# Mutating an antibody Fv against a DUF5329 family protein

The target was a DUF5329 family protein from Desulfocapsaceae: MKVFLLSLIFFATTTTNLAASENRANEEIDYLLNYISESGCTFIRNGKEYPSTKAAEHLQYKYGKVKNRIPDADTFIAKIASASSITRKQYEVQCGDERLPSGKWLKDALESFRLESRHS

The starting Fv, numbered sequentially along each chain, was: VH: QVQLQESGPGLVKPSETLSLTCTVSGGSLSNHLWNWIRQPPGKGLEWIGYVYDEDNTDYNPSLKSRVSVSVDTSKNQFSLNLGSVTAADTAVYYCARIEDDDDWDSSPFEERDGDYWGQGTLVTVSS VL: QSALTQPASVSGSPGQSITISCTGTSSNDLDLNFASWYQQHPGKAPKLMIYDVNKRPSGVSNRFSGSKSGNTASLTISGLQAEDEADYYCSSYDDDYPAVFGGGTKLTVL

Predicted complex (target, then binder):
């Protein structure tokens, strides 16, 4: 059987796992939104400071508009939670004395969540 | 009560630079996208570019080599420069504050005000 | 050669509903993510009628509604009135195109 027919078999196997894939994506994205909301950190968008609950509200709204087109948490971070849609300026987060790009902060949180979930 | 007013020459010679200024009253320039849009007579709207601050601009790819947009916060103004003009640059030029989903100052679940546009100014490129 | 394609004209009778389409040309699934619609009467600046696909600014009639399916945004005007006769422009952005207007649609109310 040629590589393309093996790709069809692989694609069919991938589609039977779609529900499990969507559940993992939803769980991880819900974790990230809650991680933002409960952080108590200051969020910076286009040079202005906002409470973490405001940031979570807007990112949840932004995600909700395109939810069916965000296949996983990594895409959520990259397309929704890292930068302004028009200006492309990175969101930043400040927790105490630490200030860093929100995208990196969320990637680190996701990585930790994935490690902890594997031990459960 | 935010109001925008375009000002500048109504006639520009070919190969020269078209320069326009938008004066904003009733509001601050901070935290908004300030746009230039043009409309050739009898034709559609063409987005030119926006400015948010001195290092956060973006431009229509078809104009990018000839255009710049800038802000003067001390005068509450933003400006357009379009170089090397031809007759094809004849249009009504609008300045506008166009709101989008990146405005975290308002609730995303509540009704917001619309955009704010100047009345437009016709600029003719002719010898 | 706009990245957003609209029909050149549409028409309807008073009291009817009409729909104006706006189709993106990008292959990205996030095309037209935050589509806006503008109404322009002759000699006037454009007026925002719909933002964020389906939201109305303060003071815009609920006869105007917006929707999106795939790469196509739609403006629906119900209960057509004579003052709805105008040009209508969609506008959007995505990862590849920071801002564009569609070519515009002339609505005639007959």
């Amino acid at each position: 059987m040629k590589v393309f027919l093996l790709s069809l078999i692989f694609f069919a196997t991938t589609t039977t796992n779609l529900a499990a894939s969507e559940n993992r994506a939803n769980e991880e994205i819900d974790y990230l939104l809650n991680y933002i909301s409960e952080s108590g950190c200051t969020f910076i968008r286009n040079g202005k400071e906002y409470p973490s609950t405001k940031a979570a509200e807007h990112l949840q709204y932004k995600y909700g508009k395109v939810k069916n087109r965000i296949p996983d948490a990594d895409t959520f971070i990259a397309k929704i939670a890292s930068a302004s849609s028009i200006t492309r300026k990175q969101y930043e987060v400040q927790c105490g004395d630490e200030r860093l790009p929100s995208g990196k902060w969320l990637k680190d949180a996701l990585e930790s969540f994935r490690l902890e979930s594997r031990h459960s | 009560q935010v109001q925008l007013q375009e000002s500048g020459p109504g006639l520009v010679k070919p190969s020269e630079t078209l320069s326009l200024t938008c004066t904003v009253s009733g509001g601050s320039l901070s935290n908004h996208l300030w746009n230039w849009i043009r409309q050739p007579p009898g034709k559609g709207l063409e987005w030119i570019g926006y400015v948010y601050d001195e290092d956060n601009t973006d431009y229509n790819p078809s104009l990018k080599s000839r255009v710049s947009v800038s802000v003067d916060t001390s005068k509450n103004q933003f400006s357009l420069n379009l170089g090397s003009v031809t007759a094809a640059d004849t249009a009504v030029y609008y300045c506008a504050r166009i709101e989008d989903d990146d405005d975290w100052d308002s609730s995303p679940f509540e009704e917001r005000d619309g955009d704010y546009w100047g009345q437009g100014t016709l600029v003719t490129v002719s010898s | 050669q706009s990245a957003l394609t609209q029909p050149a004209s549409v028409s309807g009778s008073p009291g009817q509903s009409i729909t104006i389409s706006c189709t993106g040309t990008s292959s990205n699934d996030l095309d037209l993510n935050f589509a806006s619609w503008y109404q322009q009467h002759p000699g006037k600046a454009p007026k925002l009628m719909i933002y964020d696909v389906n939201k109305r600014p303060s003071g815009v009639s609920n006869r105007f509604s917006g929707s999106k399916s795939g790469n196509t945004a739609s403006l629906t005007i119900s209960g057509l009135q004579a003052e709805d006769e105008a040009d209508y422009y969609c506008s959007s952005y995505d990862d590849d195109y920071p801002a564009v207007f569609g070519g515009g649609t002339k609505l005639t109310v007959l």

Every structure and binding effect here was computed rather than measured.

## Light-chain D94T

Predicted affinity with light-chain D to T at position 94 was essentially unaltered. This CDR-L3 residue lost its backbone hydrogen bond to target R88, suggesting that the bond mattered little. The starting design remained the current lead.

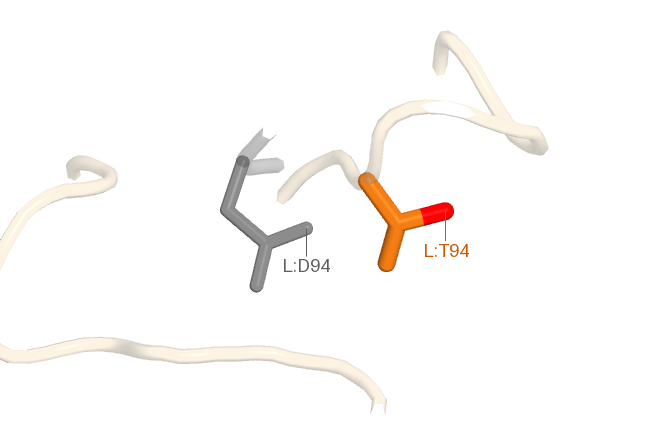
Light-chain D94T, old side chain gray and new orange, with no target residues (blue elsewhere) near enough to draw. These views use one predicted model apiece and draw its polar contacts as dashes; the text follows the consensus of the predictions, so the two can differ.

## Heavy-chain Y50T

Applied to this binder, heavy-chain Y to T at position 50 was predicted to be highly detrimental. The CDR-H2 tyrosine had rested against target I86, which threonine was probably too short to reach.

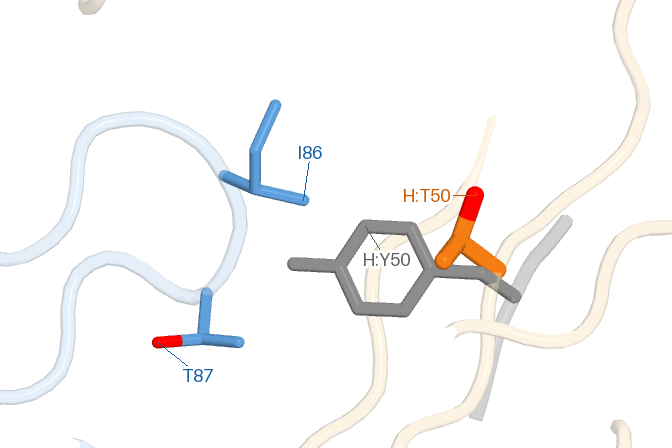
Heavy-chain Y50T with target I86 and T87.

## Light-chain D52N

With light-chain D to N at position 52, modelled binding was far weaker than in the current lead. This CDR-L2 residue kept its hydrogen bond to target Y61 but lost its backbone bond to target K65. Removing a negative charge beside that lysine may explain the cost.

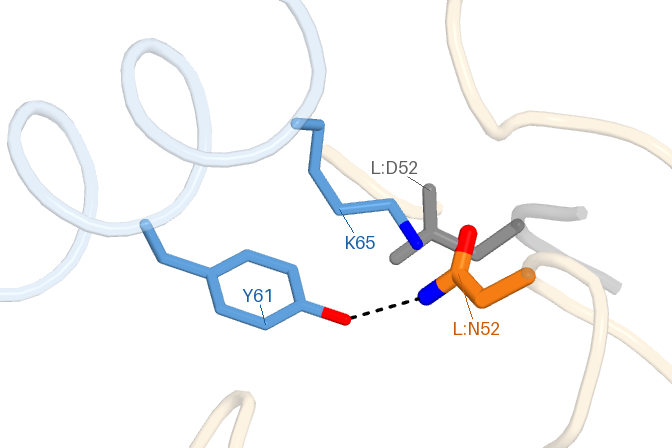
Light-chain D52N with target Y61 and K65.

## Heavy-chain D102L, D105V and P108I

Owing to heavy-chain D to L at position 102, D to V at 105 and P to I at 108, the predicted complex weakened sharply. The CDR-H3 aspartates had made polar contacts with target R45, K48, Y50 and S85, while the proline lay against a helix. The variant could not be placed reliably, so its contacts offered no explanation.

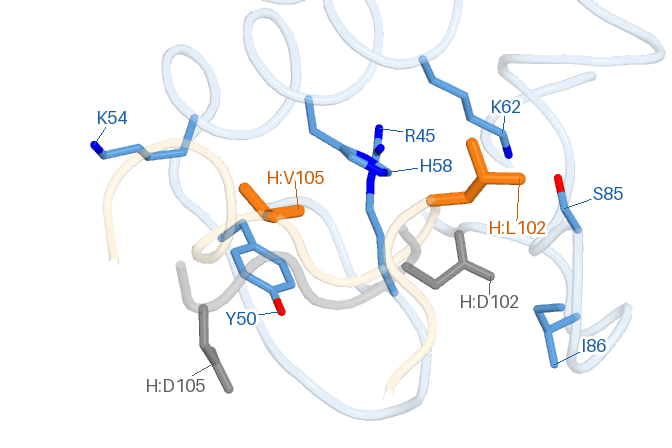
Heavy-chain D102L and D105V with target residues including R45, Y50 and S85.

## Heavy-chain E54S and F109G

Per the model, heavy-chain E to S at position 54 with F to G at 109 probably boosted affinity. Position 54, in CDR-H2, made no lasting contact either way, and glycine in CDR-H3 gave up the phenylalanine's packing against target E57 and Y61. The contacts did not explain the gain. Both mutations entered the current lead.

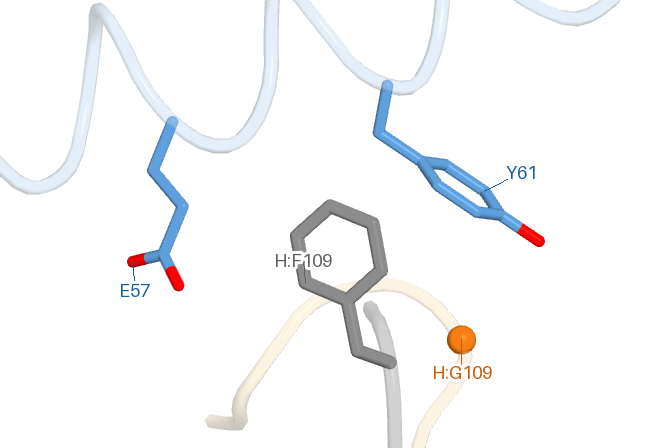
Heavy-chain F109G with target E57 and Y61.

## Heavy-chain P108Y and light-chain L30D

Bearing heavy-chain P to Y at position 108 and light-chain L to D at 30, the binder was predicted to bind far less strongly. Tyrosine still covered target E57, H58 and Y61 and hydrogen-bonded to that histidine, but heavy-chain S106 lost its own bond there. Proline may have braced CDR-H3, although the new CDR-L1 aspartate, grazing target N68 and R69, could share the blame.

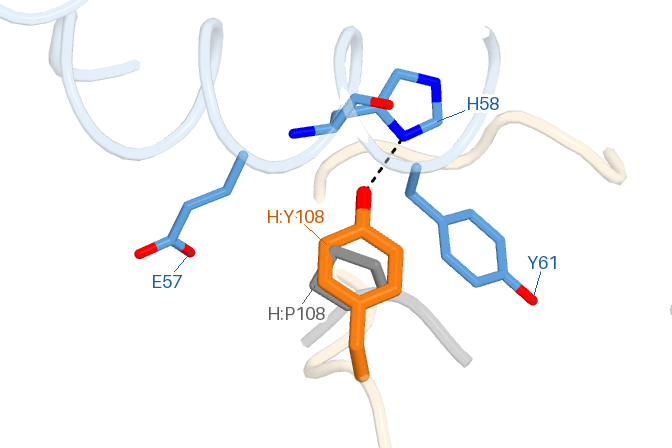
Heavy-chain P108Y with target E57, H58 and Y61.

## Heavy-chain Y52T and S107N, light-chain D52W

Predicted affinity with heavy-chain Y to T at position 52, S to N at 107 and light-chain D to W at 52 was badly compromised. Threonine lost the CDR-H2 packing against target N46, while position 107 stayed peripheral. Tryptophan lay against target Y61 and K65 without the aspartate's hydrogen bonds or the salt bridge it made in the current lead. Either loss could have mattered.

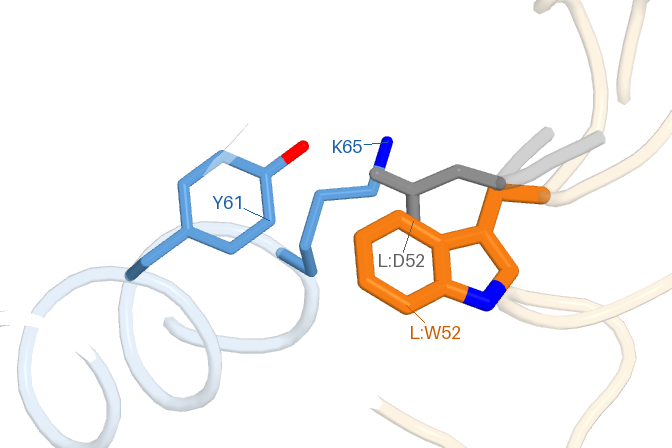
Light-chain D52W with target Y61 and K65.

## Heavy-chain S106K

Applied alone, heavy-chain S to K at position 106 was predicted to be neutral. Both residues bonded to target H58 through the CDR-H3 backbone, which probably explains the tolerance. The current lead stayed unchanged.

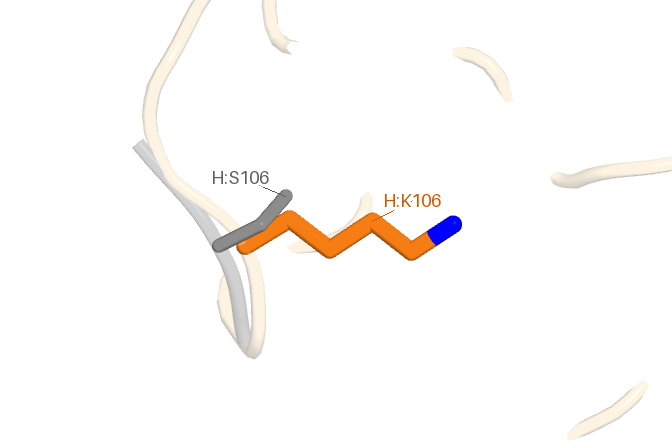
Heavy-chain S106K, with no target residue near enough to draw.

## Heavy-chain D58Y

In the design with heavy-chain D to Y at position 58, computed binding was weaker than in the current lead. A CDR-H2 salt bridge to target R88 became simple packing, apparently a poor substitute for charge pairing.

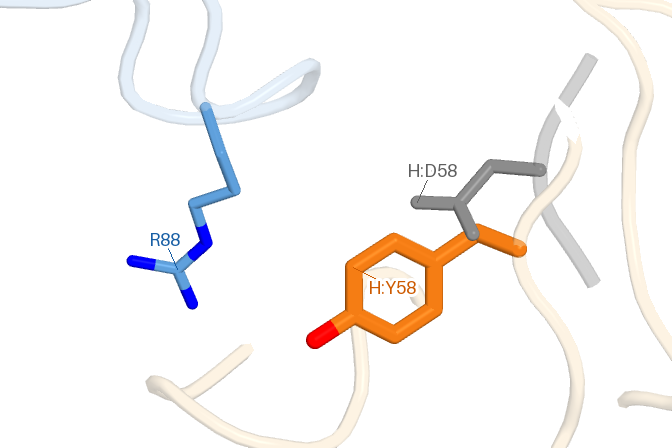
Heavy-chain D58Y with target R88.

## Heavy-chain W104L and G109Q, light-chain D96Y

With heavy-chain W to L at position 104, G to Q at 109 and light-chain D to Y at 96, the modelled complex weakened greatly. The CDR-H3 tryptophan had nestled among target R45, Y50, A55, H58, L59 and Y91. Now the pose shifted: leucine only brushed target I86, glutamine made no lasting contact, and the CDR-L3 tyrosine met target V66. Losing the large ring was a likely cause, though it was not tested alone.

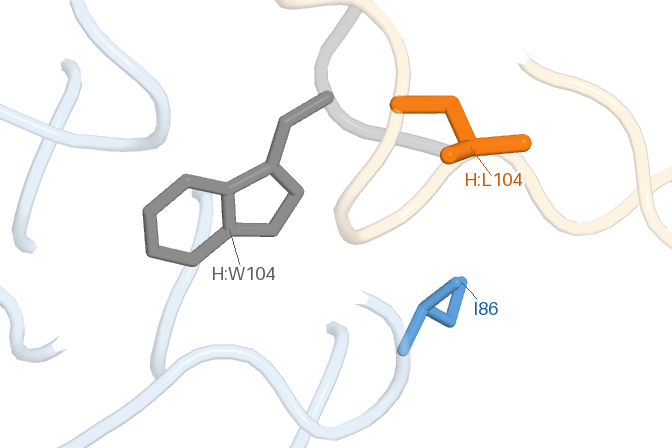
Heavy-chain W104L with target I86, the old binder overlaid on the new pose.

## Light-chain Y93V

According to the model, light-chain Y to V at position 93 probably lowered affinity. The CDR-L3 ring had covered target S85 and I86, whereas valine scarcely reached the isoleucine, suggesting it was too small for this loop.

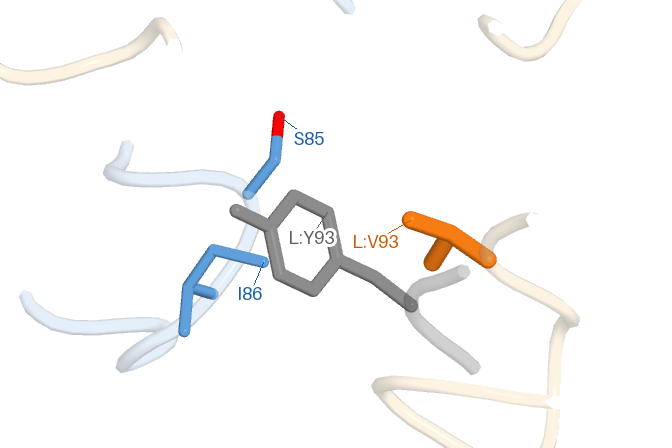
Light-chain Y93V with target S85 and I86.

## Heavy-chain N31D and S106K, light-chain D31E

Carrying heavy-chain N to D at position 31, S to K at 106 and light-chain D to E at 31, the binder was expected to bind more strongly. The CDR-H1 aspartate turned a glancing contact with target K48 into a salt bridge, and the longer CDR-L1 glutamate formed another with target R69. Since the lysine mutation alone had been neutral, the acids plausibly supplied the gain. All three joined the current lead.

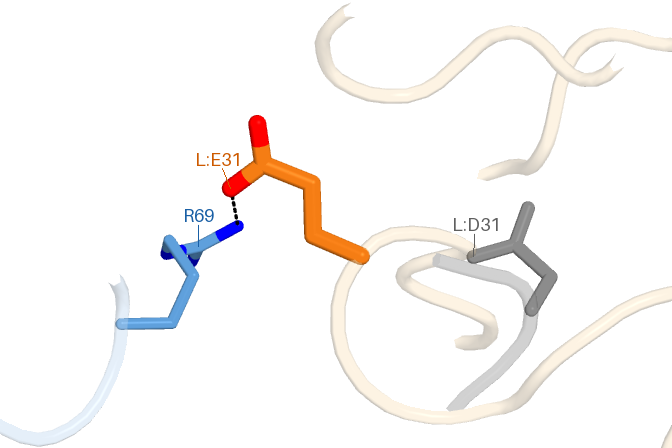
Light-chain D31E with target R69, the old binder overlaid on the new pose.

## Heavy-chain D102K

Computed affinity with heavy-chain D to K at position 102 was severely compromised. The CDR-H3 backbone still bonded to target R45, but the hydrogen bond to target H58 vanished, as did heavy-chain D31's salt bridge. A positive charge probably suited these basic surroundings poorly.

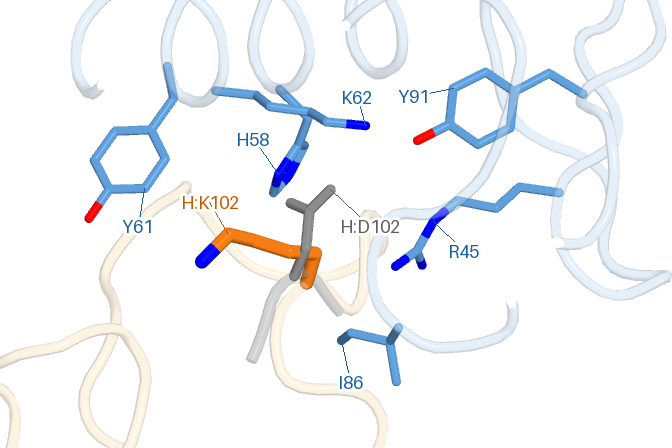
Heavy-chain D102K with target residues including R45, H58 and K62.

## Heavy-chain L33F and W104Y, light-chain D52I

Together, heavy-chain L to F at position 33, W to Y at 104 and light-chain D to I at 52 were predicted to be very detrimental. The CDR-H1 leucine had only skimmed target I86 and T87, but the tryptophan had filled its pocket and the aspartate had paired with target K65. No dependable pose emerged to separate their effects.

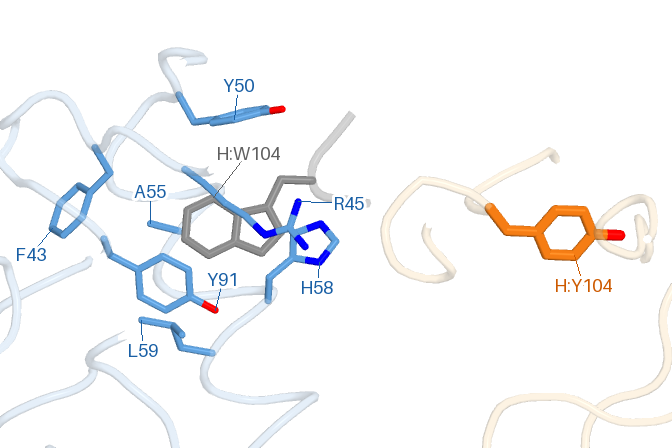
Heavy-chain W104Y overlaid on the earlier pose, with target residues including R45, Y50, H58 and Y91.

## Heavy-chain L33P and D103N, light-chain Y93F

In the design with heavy-chain L to P at position 33, D to N at 103 and light-chain Y to F at 93, predicted binding was weaker than in the current lead. Proline gained packing against target I86, phenylalanine lost it, and position 103 stayed marginal. Heavy-chain D102 also lost its bond to target H58. No single mutation could be blamed.

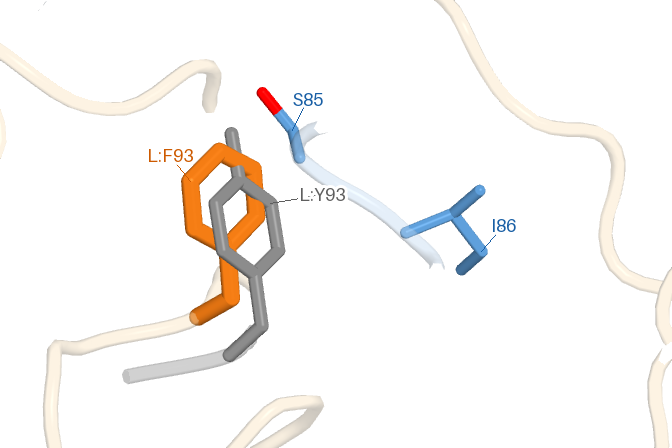
Light-chain Y93F with target S85 and I86.

## Light-chain N33L

Owing to light-chain N to L at position 33, the predicted complex strengthened. The CDR-L1 asparagine had made no lasting contact. Leucine settled against target K62, K65 and V66, adding a backbone hydrogen bond to K65. Its nonpolar side chain probably suited the valine and the lysines' hydrocarbon stems. The mutation was kept.

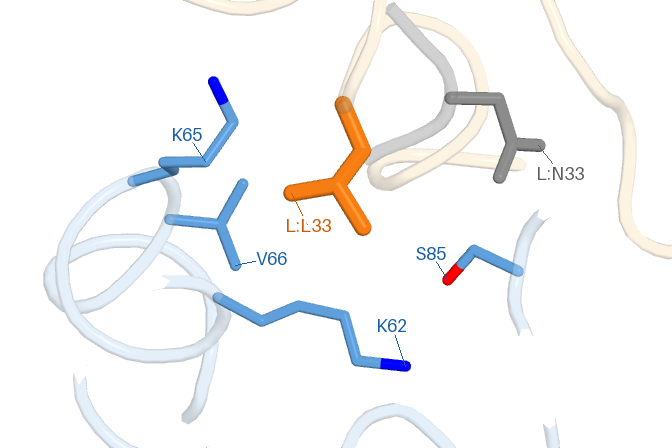
Light-chain N33L with target K62, K65, V66 and S85.

## The mutations carried forward

That last design was the best overall, with predicted binding far better than at the start. It carried heavy-chain N31D, E54S, S106K and F109G, plus light-chain D31E and N33L: VH: QVQLQESGPGLVKPSETLSLTCTVSGGSLSDHLWNWIRQPPGKGLEWIGYVYDSDNTDYNPSLKSRVSVSVDTSKNQFSLNLGSVTAADTAVYYCARIEDDDDWDKSPGEERDGDYWGQGTLVTVSS VL: QSALTQPASVSGSPGQSITISCTGTSSNDLELLFASWYQQHPGKAPKLMIYDVNKRPSGVSNRFSGSKSGNTASLTISGLQAEDEADYYCSSYDDDYPAVFGGGTKLTVL

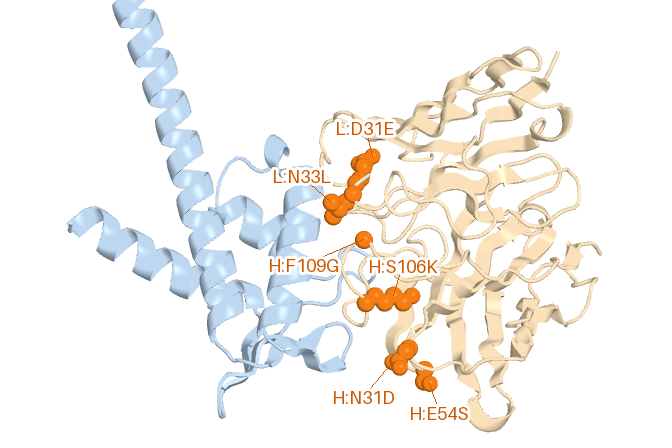
The final complex, target pale blue and binder pale orange, with mutated side chains as orange spheres.

## What this target wanted

The predictions favored a CDR-H3 with heavy-chain W104 in the pocket around target Y50 and H58, P108 against the helix, and aspartates at 100, 102 and 105 near target R45 and K48. Heavy-chain position 106 bonded through its backbone and accepted serine or lysine. Tyrosines at heavy-chain 50 and light-chain 93 suited the loop around target I86, and leucine at light-chain 33 suited the helix at target V66.

They also favored acids facing this basic surface, particularly light-chain D52 beside target K65, and heavy-chain D58. The acids at position 31 of both chains came with a predicted gain, although their salt bridges, like that of heavy-chain D58, were absent from the final model.

The predictions argued against neutralizing or reversing the contacting acids and against shrinking those two tyrosines. Replacing heavy-chain W104 or P108 also looked costly, though that evidence came only from combined mutations.